A protein surface rich in charged and polar side chains poses a particular chemical problem: these groups are already well served by water, and a binder must compensate them for the water it displaces. The site considered here, on a YlxR domain-containing protein from Mogibacterium, combines acidic strands and loops with a helical stretch bearing lysines, and offers little hydrophobic surface. The binder is a nanobody, numbered sequentially along its chain. All structures and binding outcomes described here are computed predictions, and none comes from an assay.

Target sequence: MALNENREPMRRCIGCRSSHPKGEMFRFTCQGMEIHEDITGNDEGRGVYLCKSKSCIEYARKNRAFNRAYKRAIDDKCLSELLGKMLEKTRR

Starting nanobody: EVQLVESGGGLVQTGDSLRLSCAASGSSSSFDSMAWFRQAPGKQRELVARVYSSGITSYADFAKVRFTISRDTAKQTVYLQMSSLRPEDTAVYYCAVTTLWDVYWGQGTQVTVSS

Folding the sequences together gives this model.
């Protein structure tokens, strides 16, 4: 992109670790010990991104990607429920 | 489908308090969160505060000290208590409800803070 600054920002997926346009991914923030999807992209806090794919979601689950990204205690029940919802969204 | 009705806006003086209300109605009972956003003329819409189904809240930096979000689950209603209002808080305030699939928006309520 020599002269064009209009490209959507790139972010690294915590599943596959590859960079993709921000709009192709789910965005999450951490509030207290809970991870939440940030659908509008407006929530405060450090964003963590994940491809909208079953394989990336499952990889993040198996490898504790959210726990490593935020370096804090995460409510396991909340995280399990969140990831279940994210998988459901990929089937739509 | 979710319908949202905001109320409580108006014209107030610097330093005043104001309480916004937003009642959600419809067939859905699976709200993930309820939130307030605002948009001043010529500016982008910005998050003010959000409350999740767990009761956890999140605030924009400008709102952390002066604003409080709360909800009444029995009434499916979210509130925004605004204190120490300043002219820069002048904006249309929008209620938003997030489900698994969609975000629903209210029509907005005007808050105007004069000096």
């Amino acid at each position: 992109m020599a002269l064009n600054e209009n490209r959507e920002p790139m972010r690294r997926c915590i599943g596959c670790r590859s960079s993709h346009p921000k709009g192709e991914m789910f965005r999450f923030t951490c509030q207290g010990m809970e991870i939440h999807e940030d659908i509008t992209g407006n929530d405060e806090g450090r964003g963590v991104y994940l491809c909208k794919s079953k394989s990336c979601i499952e990889y993040a689950r198996k490898n504790r990607a959210f726990n490593r990204a935020y370096k804090r205690a995460i409510d396991d029940k909340c995280l399990s429920e969140l990831l279940g919802k994210m998988l459901e969204k990929t089937r739509r | 489908e979710v319908q949202l009705v905001e109320s409580g806006g108006g014209l107030v003086q610097t330093g005043d308090s104001l309480r916004l209300s937003c009642a959600a109605s419809g067939s859905s009972s699976s709200f993930d969160s309820m939130a307030w956003f605002r948009q001043a003329p010529g500016k982008q819409r910005e998050l003010v505060a959000r409350v999740y189904s767990s009761g956890i809240t999140s605030y924009a930096d400008f709102a952390k000290v002066r604003f409080t979000i709360s909800r009444d689950t029995a009434k499916q209603t979210v509130y925004l208590q605004m204190s120490s209002l300043r002219p820069e808080d002048t904006a249309v305030y929008y209620c938003a409800v997030t489900t698994l699939w969609d975000v629903y928006w209210g029509q907005g309520t005007q808050v105007t803070v004069s000096s």

In the starting model, the nanobody's CDR2 faces the target's strand residues Gln31, Glu34 and His36 and its loop residue Asp43, while the framework rests against the neighbouring Asn42. CDR3 covers Ile39 and Thr40 and extends to the helical Lys85, Glu88 and Lys89. This design is the initial running best, and each trial alters the running best and is compared with it.

Trial 1 puts leucine in place of Tyr52 in CDR2 and is predicted to impair binding severely. The tyrosine lies against the target's Gln31 and His36 and forms a hydrogen bond with Asp43. Leucine has neither the ring nor the hydroxyl, and the variant cannot be placed reliably on the target. The starting design is retained.

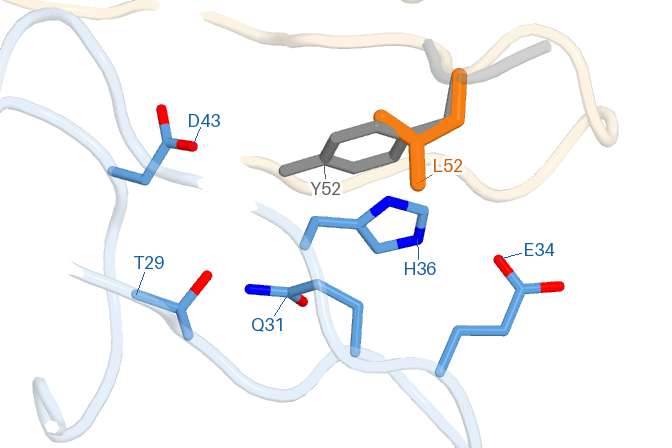
Leucine in place of Tyr52, overlaid on the earlier pose near the target's Gln31, His36 and Asp43, with the old side chain gray, the new one orange and target residues blue. Each close-up shows one of several predicted models, with close polar atoms joined by dashes; the text follows the consensus of the predictions, so the two can differ.

Trial 2 combines threonine in place of Ser58 in CDR2 with proline in place of Val103 in CDR3, and predicted binding is greatly impaired. The serine hydrogen-bonds to the target's Gln31, and the valine covers Ile39 and Thr40. Threonine adds a branch and proline constrains the backbone; either could explain why no dependable binding arrangement emerges. Neither is kept.

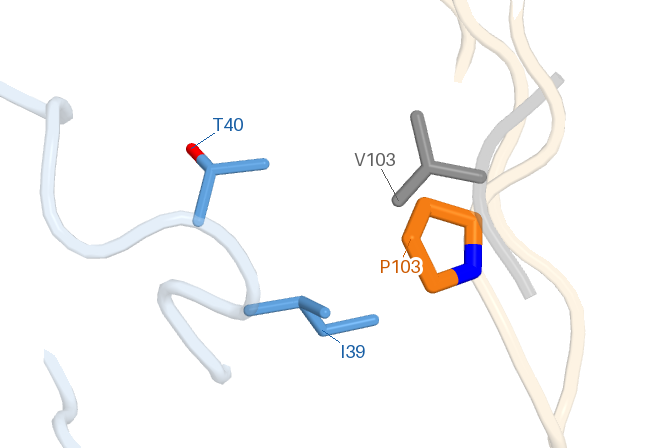
Proline in place of Val103, beside the target's Ile39 and Thr40.

In trial 3, phenylalanine in place of Asp32 in CDR1 accompanies two CDR2 substitutions, lysine in place of Ser54 and methionine in place of Ser58. The set is predicted to impair binding heavily. The original residues form, respectively, a salt bridge with the target's Lys85 and hydrogen bonds with Glu34 and Gln31. All give way to bulkier side chains, and the position of the nanobody becomes uncertain. The blame cannot be divided, and the set is discarded.

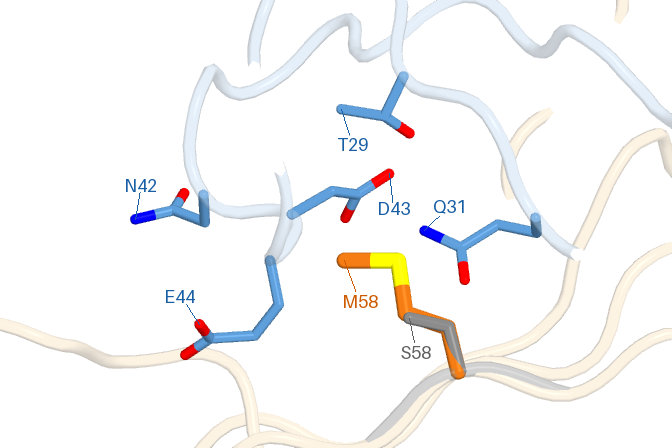
Methionine in place of Ser58, overlaid on the earlier pose near the target's Gln31, Asp43 and Glu44.

Trial 4 introduces lysine in place of Ser53 and glutamine in place of Ser58 in CDR2, with tryptophan in place of Leu100 in CDR3. Together they are predicted to improve binding. Gln58 gives up the serine's hydrogen bond to the target's Gln31 but still lies against it, and its longer reach allows hydrogen bonds to Asp43 and the Glu44 backbone. Trp100 keeps the leucine's contact with Lys85 and its backbone hydrogen bond to Lys89, while position 53 has no persistent partner before or after. The gain comes despite the loss of the salt bridge from the nanobody's Asp32 and some framework contacts. The glutamine is a plausible contributor, though its effect is not isolated, and all three enter the running best.

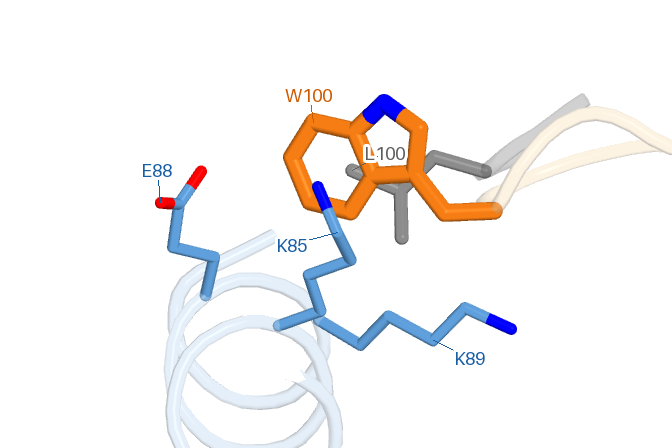
Tryptophan in place of Leu100, beside the target's Lys85, Glu88 and Lys89.

With valine in place of Ile56 in CDR2 and threonine in place of Asp102 in CDR3, trial 5 is predicted to improve binding. Valine preserves the isoleucine's contacts with the target's Gln31 and Glu34, and threonine grazes Ile39 where aspartate had no regular contact. These small differences explain little, although shedding a negative charge may help against an acidic surface. Both substitutions are carried forward.

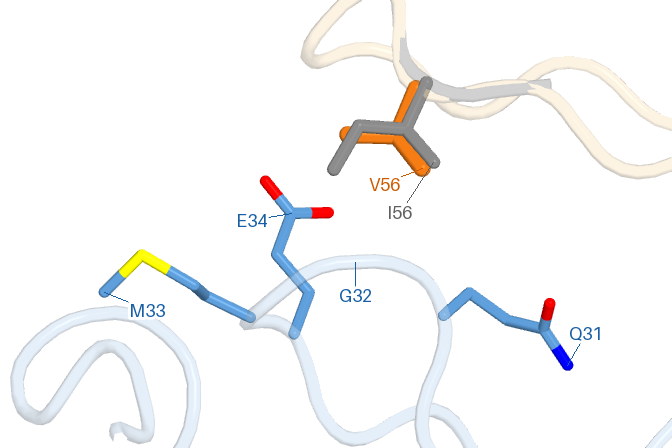
Valine in place of Ile56, beside the target's Gln31 and Glu34.

Trial 6 brings aspartate in place of Lys53 and phenylalanine in place of Tyr59 in CDR2, along with aspartate in place of Thr102 in CDR3. The combination is predicted to impair binding by a wide margin. In the running best, Lys53 now forms a salt bridge with the target's Glu81. Aspartate loses it, and the nanobody's Trp100 also parts from Glu81. Position 102 no longer reaches Ile39, whereas position 59 still brushes Glu44. The shift toward negative charge is a likely cause, and the variant is dropped.

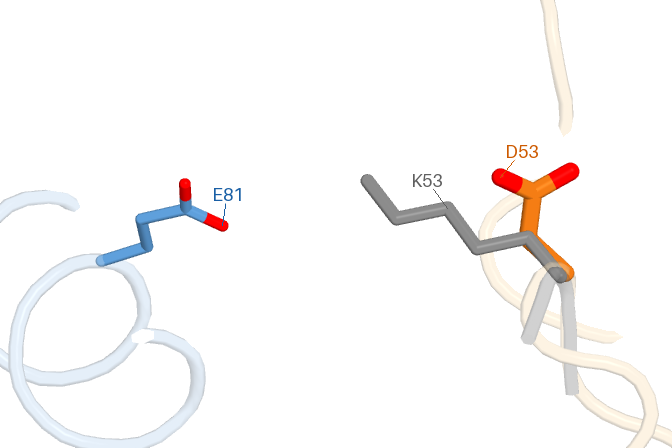
Aspartate in place of Lys53, with the target's Glu81.

Alanine in place of Val56, the sole substitution of trial 7, is predicted to impair binding sharply. This CDR2 valine rests on the target's Gln31 and Glu34, but alanine only skims Glu34, and a new hydrogen bond from the nanobody's Tyr52 to Gln31 does not compensate. A methyl group seems too small to cover these polar side chains, so valine stays.

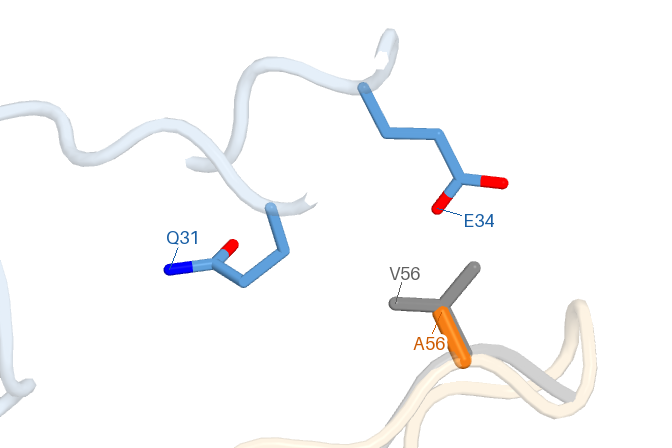
Alanine in place of Val56, near the target's Gln31 and Glu34.

Trial 8 joins leucine in place of Tyr52 with two CDR3 substitutions, isoleucine in place of Thr102 and leucine in place of Val103. Predicted binding is badly impaired. The model settles on no reliable complex, so the fate of the CDR3 contacts with the target's Ile39 is unknown. Since Leu52 alone has this effect in trial 1, little can be inferred about its companions. None is retained.

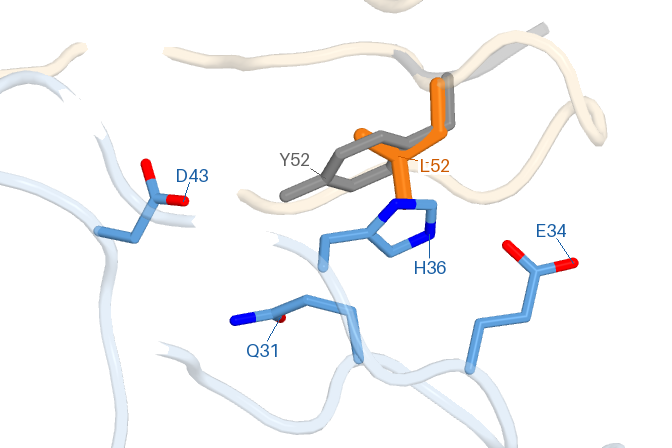
Leucine in place of Tyr52, overlaid on the earlier pose near the target's Gln31, His36 and Asp43.

In trial 9, lysine in place of Arg50 in CDR2 is predicted to improve binding. Both residues form a salt bridge with the target's Asp43. Elsewhere, the nanobody's Trp100 leaves Glu81 and Leu82 for Glu88, Trp101 loses Glu88, and Lys53 comes near the like-charged Lys85. These shifts do not clearly explain the gain, but lysine's smaller charged group may fit better beside an aspartate that Tyr52 and Gln58 also engage. The variant becomes the running best.

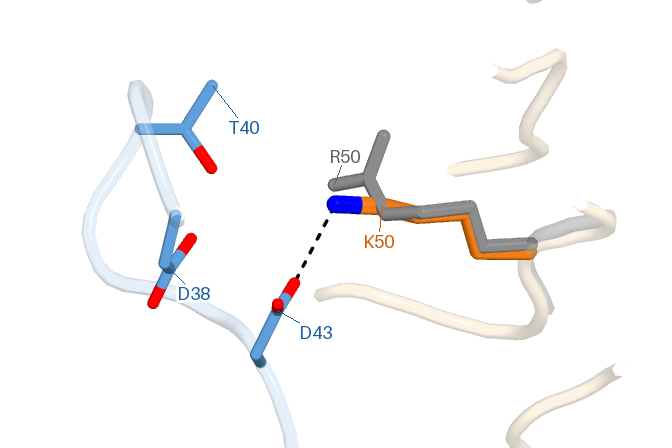
Lysine in place of Arg50, near the target's Asp38, Thr40 and Asp43.

Trial 10 tests phenylalanine in place of Tyr59 alone and is predicted to leave binding essentially unchanged. Either ring at this CDR2 position only brushes the target's Glu44, so the hydroxyl appears dispensable. This points to the aspartates as the likelier source of the loss in trial 6. The running best keeps tyrosine.

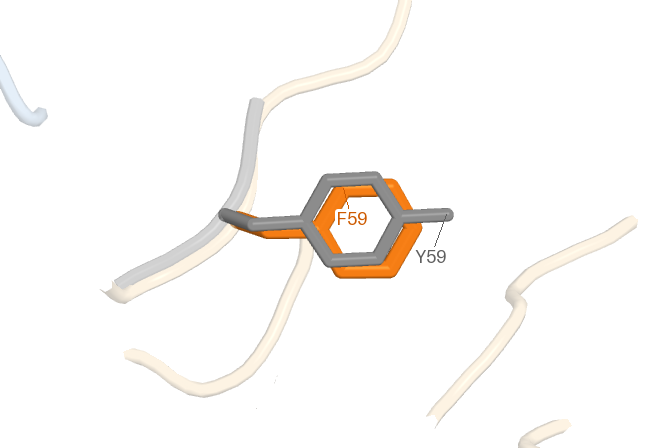
Phenylalanine in place of Tyr59, with no target residue close enough to draw.

For isoleucine in place of Phe31 in CDR1, trial 11 predicts no appreciable change in binding. Neither hydrophobic side chain has lasting contact with the target, and closer contact between the nanobody's Thr98 and the target's Ile39 brings no evident benefit. The substitution is not adopted.

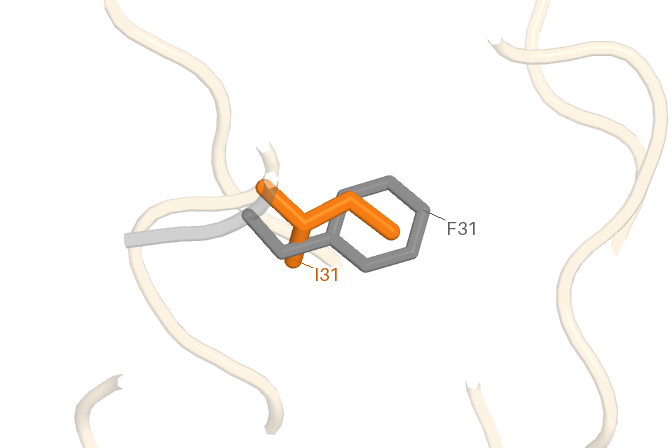
Isoleucine in place of Phe31, with no target residue in close range.

Phenylalanine in place of Tyr52, in trial 12, is predicted to impair binding drastically. The ring that lay against the target's Gln31 and His36 remains, yet the nanobody no longer has a trustworthy placement. Only the hydroxyl has been removed, which suggests that its hydrogen bond to Asp43 is central to the interface. Tyrosine is retained.

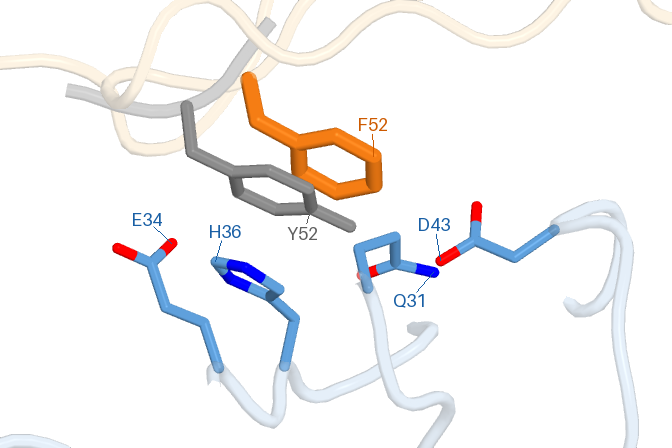
Phenylalanine in place of Tyr52, with the target's Gln31, His36 and Asp43.

Trial 13 uses glutamate in place of Asp32 in CDR1, phenylalanine in place of Tyr59 in CDR2 and alanine in place of Val103 in CDR3. Predicted binding stays about level. Position 32 loses a marginal contact with the target's His36, position 59 still grazes Glu44, and alanine touches Ile39 and Thr40 lightly where valine sat firmly on Ile39. The CDR3 tryptophans also shift along the helix. These positions seem to have some latitude, although opposing effects could cancel, and the running best stands.

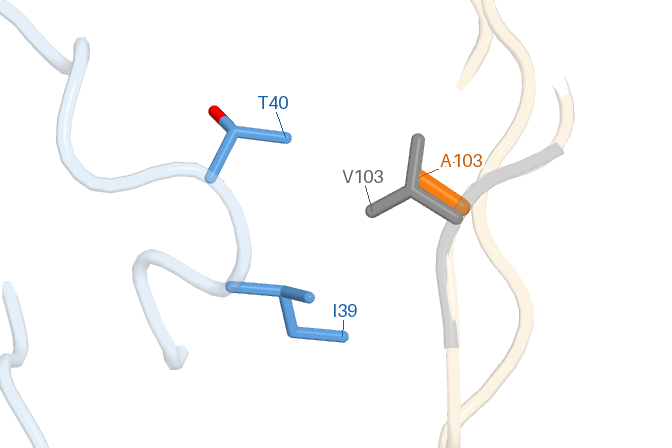
Alanine in place of Val103, beside the target's Ile39 and Thr40.

In trial 14, isoleucine in place of Trp100 is predicted to make little difference to binding. This CDR3 position exchanges contact with the target's Glu88 for contact with Lys89, keeping both Lys85 and the backbone hydrogen bond to Lys89. An aliphatic side chain apparently covers the lysines' hydrocarbon segments well enough, and the backbone bond needs no particular side chain. Tryptophan remains.

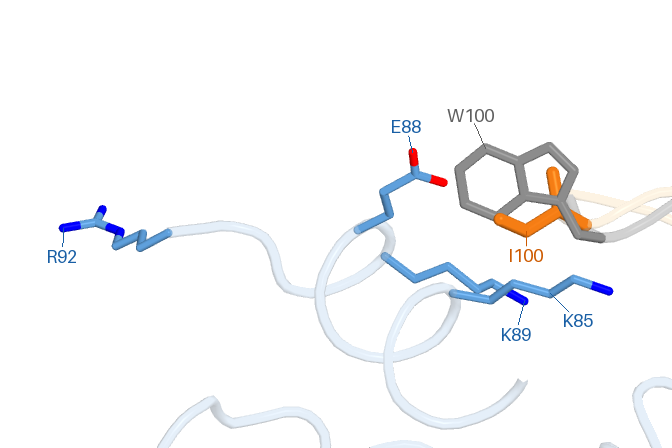
Isoleucine in place of Trp100, near the target's Lys85, Glu88 and Lys89.

Trial 15, with histidine in place of Tyr52, is predicted to impair binding. Histidine stays against the target's His36 and hydrogen-bonds to Gln31, but the bond to Asp43 is lost. The nanobody's Gln58 also loses its bond to the Glu44 backbone, although Asp61 gains a backbone hydrogen bond with Glu44. A shorter polar ring seems to replace tyrosine only in part, and it is not kept.

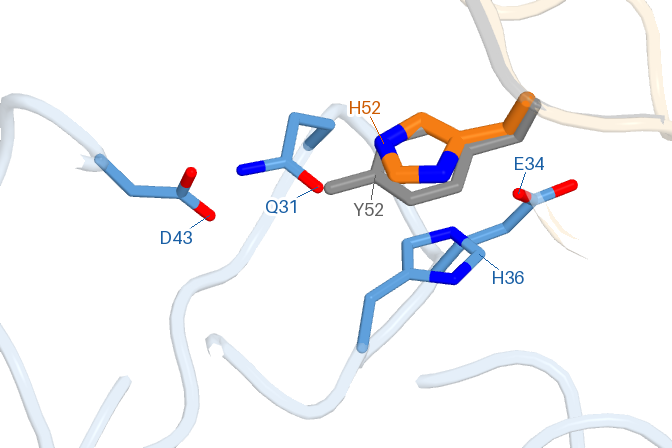
Histidine in place of Tyr52, with the target's Gln31, His36 and Asp43.

Threonine in place of Ser28 in CDR1 has no clear effect on predicted binding in trial 16. Neither residue engages the target consistently, so the added methyl has nothing there to cover. The nanobody's Trp100 shifts from the target's Glu88 to Leu82 without evident consequence, and serine stays.

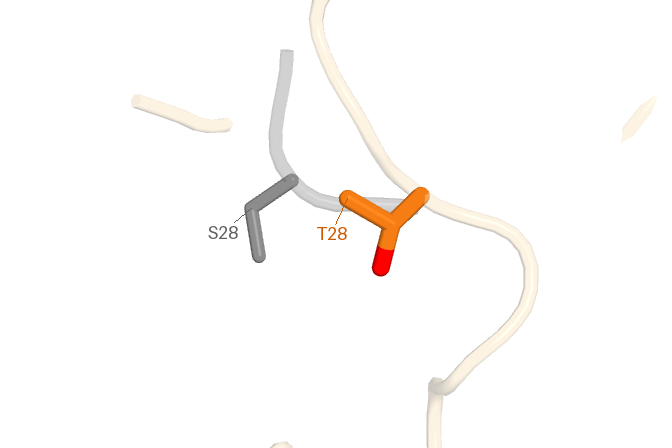
Threonine in place of Ser28, with no target residue near enough to show.

Trial 17 sets arginine in place of Tyr59 in CDR2 and is predicted to bind much as the running best does. Although its charge complements the target's Glu44, arginine merely grazes that residue, as tyrosine does, and forms no salt bridge. It is not carried forward.

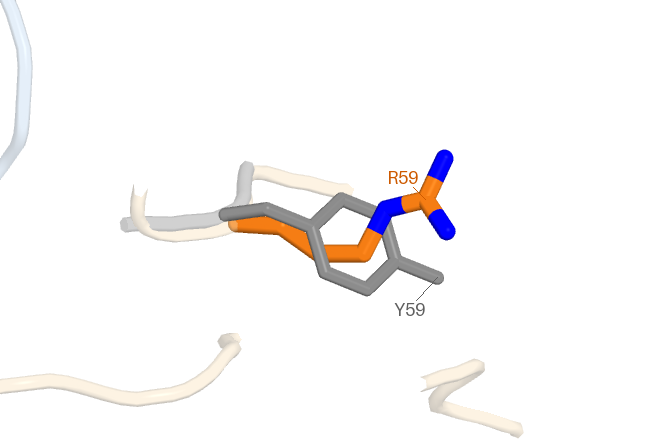
Arginine in place of Tyr59, with no target residue close enough to appear.

In trial 18, lysine in place of Thr98 in CDR3 is predicted to impair binding. It turns a glancing contact with the target's Ile39 into a fuller one but gains no salt bridge, and the nanobody's Trp100 moves from Glu88 to Glu81 and Leu82. An unpaired charge beside a hydrophobic residue may be costly to strip of water. Threonine is retained.

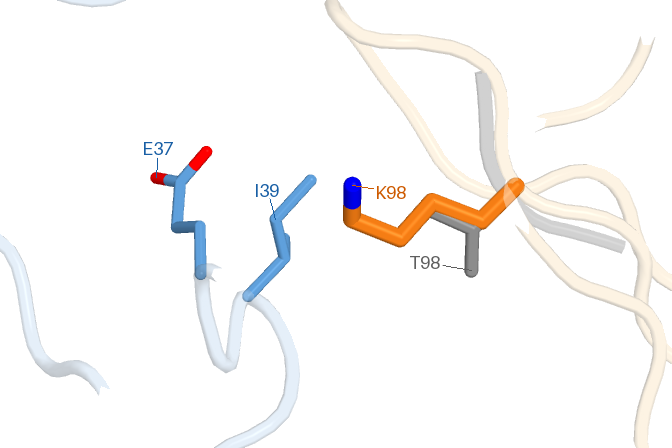
Lysine in place of Thr98, near the target's Glu37 and Ile39.

The best design overall is that of trial 9, carrying Lys50, Lys53, Val56, Gln58, Trp100 and Thr102. It is predicted to improve greatly on the binding of the starting nanobody, and its interface is modelled with confidence.

Final nanobody: EVQLVESGGGLVQTGDSLRLSCAASGSSSSFDSMAWFRQAPGKQRELVAKVYKSGVTQYADFAKVRFTISRDTAKQTVYLQMSSLRPEDTAVYYCAVTTWWTVYWGQGTQVTVSS

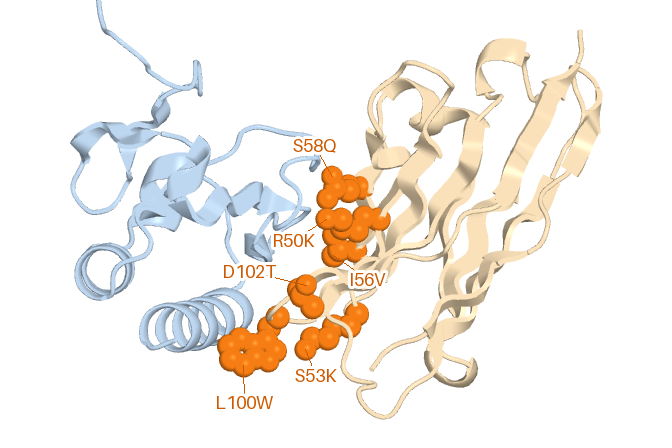
The final complex, with the target pale blue, the nanobody pale orange and the side chains that differ from the start as orange spheres.

The predictions favor a binder organised around the target's Asp43, with a salt bridge from Lys50 and hydrogen bonds from Tyr52 and Gln58. Tyrosine at position 52 is the clearest requirement, and lysine is preferred to arginine at 50. Position 56 needs enough hydrophobic bulk to cover the target's Gln31 and Glu34, which valine supplies, while Ser54 hydrogen-bonds to Glu34. In CDR3, either tryptophan or isoleucine serves at position 100 against the helix, and Val103 covers the target's Ile39. The nanobody's positions 28, 31 and 59 tolerate the substitutions tried but gain nothing from them.

The predictions disfavor replacing Tyr52, shrinking position 56 to alanine and, on evidence from combined substitutions, placing aspartates at 53 and 102. Nor does positive charge help simply because the site is acidic: arginine at 59 is neutral in effect and lysine at 98 is unfavorable, and neither pairs with a carboxylate.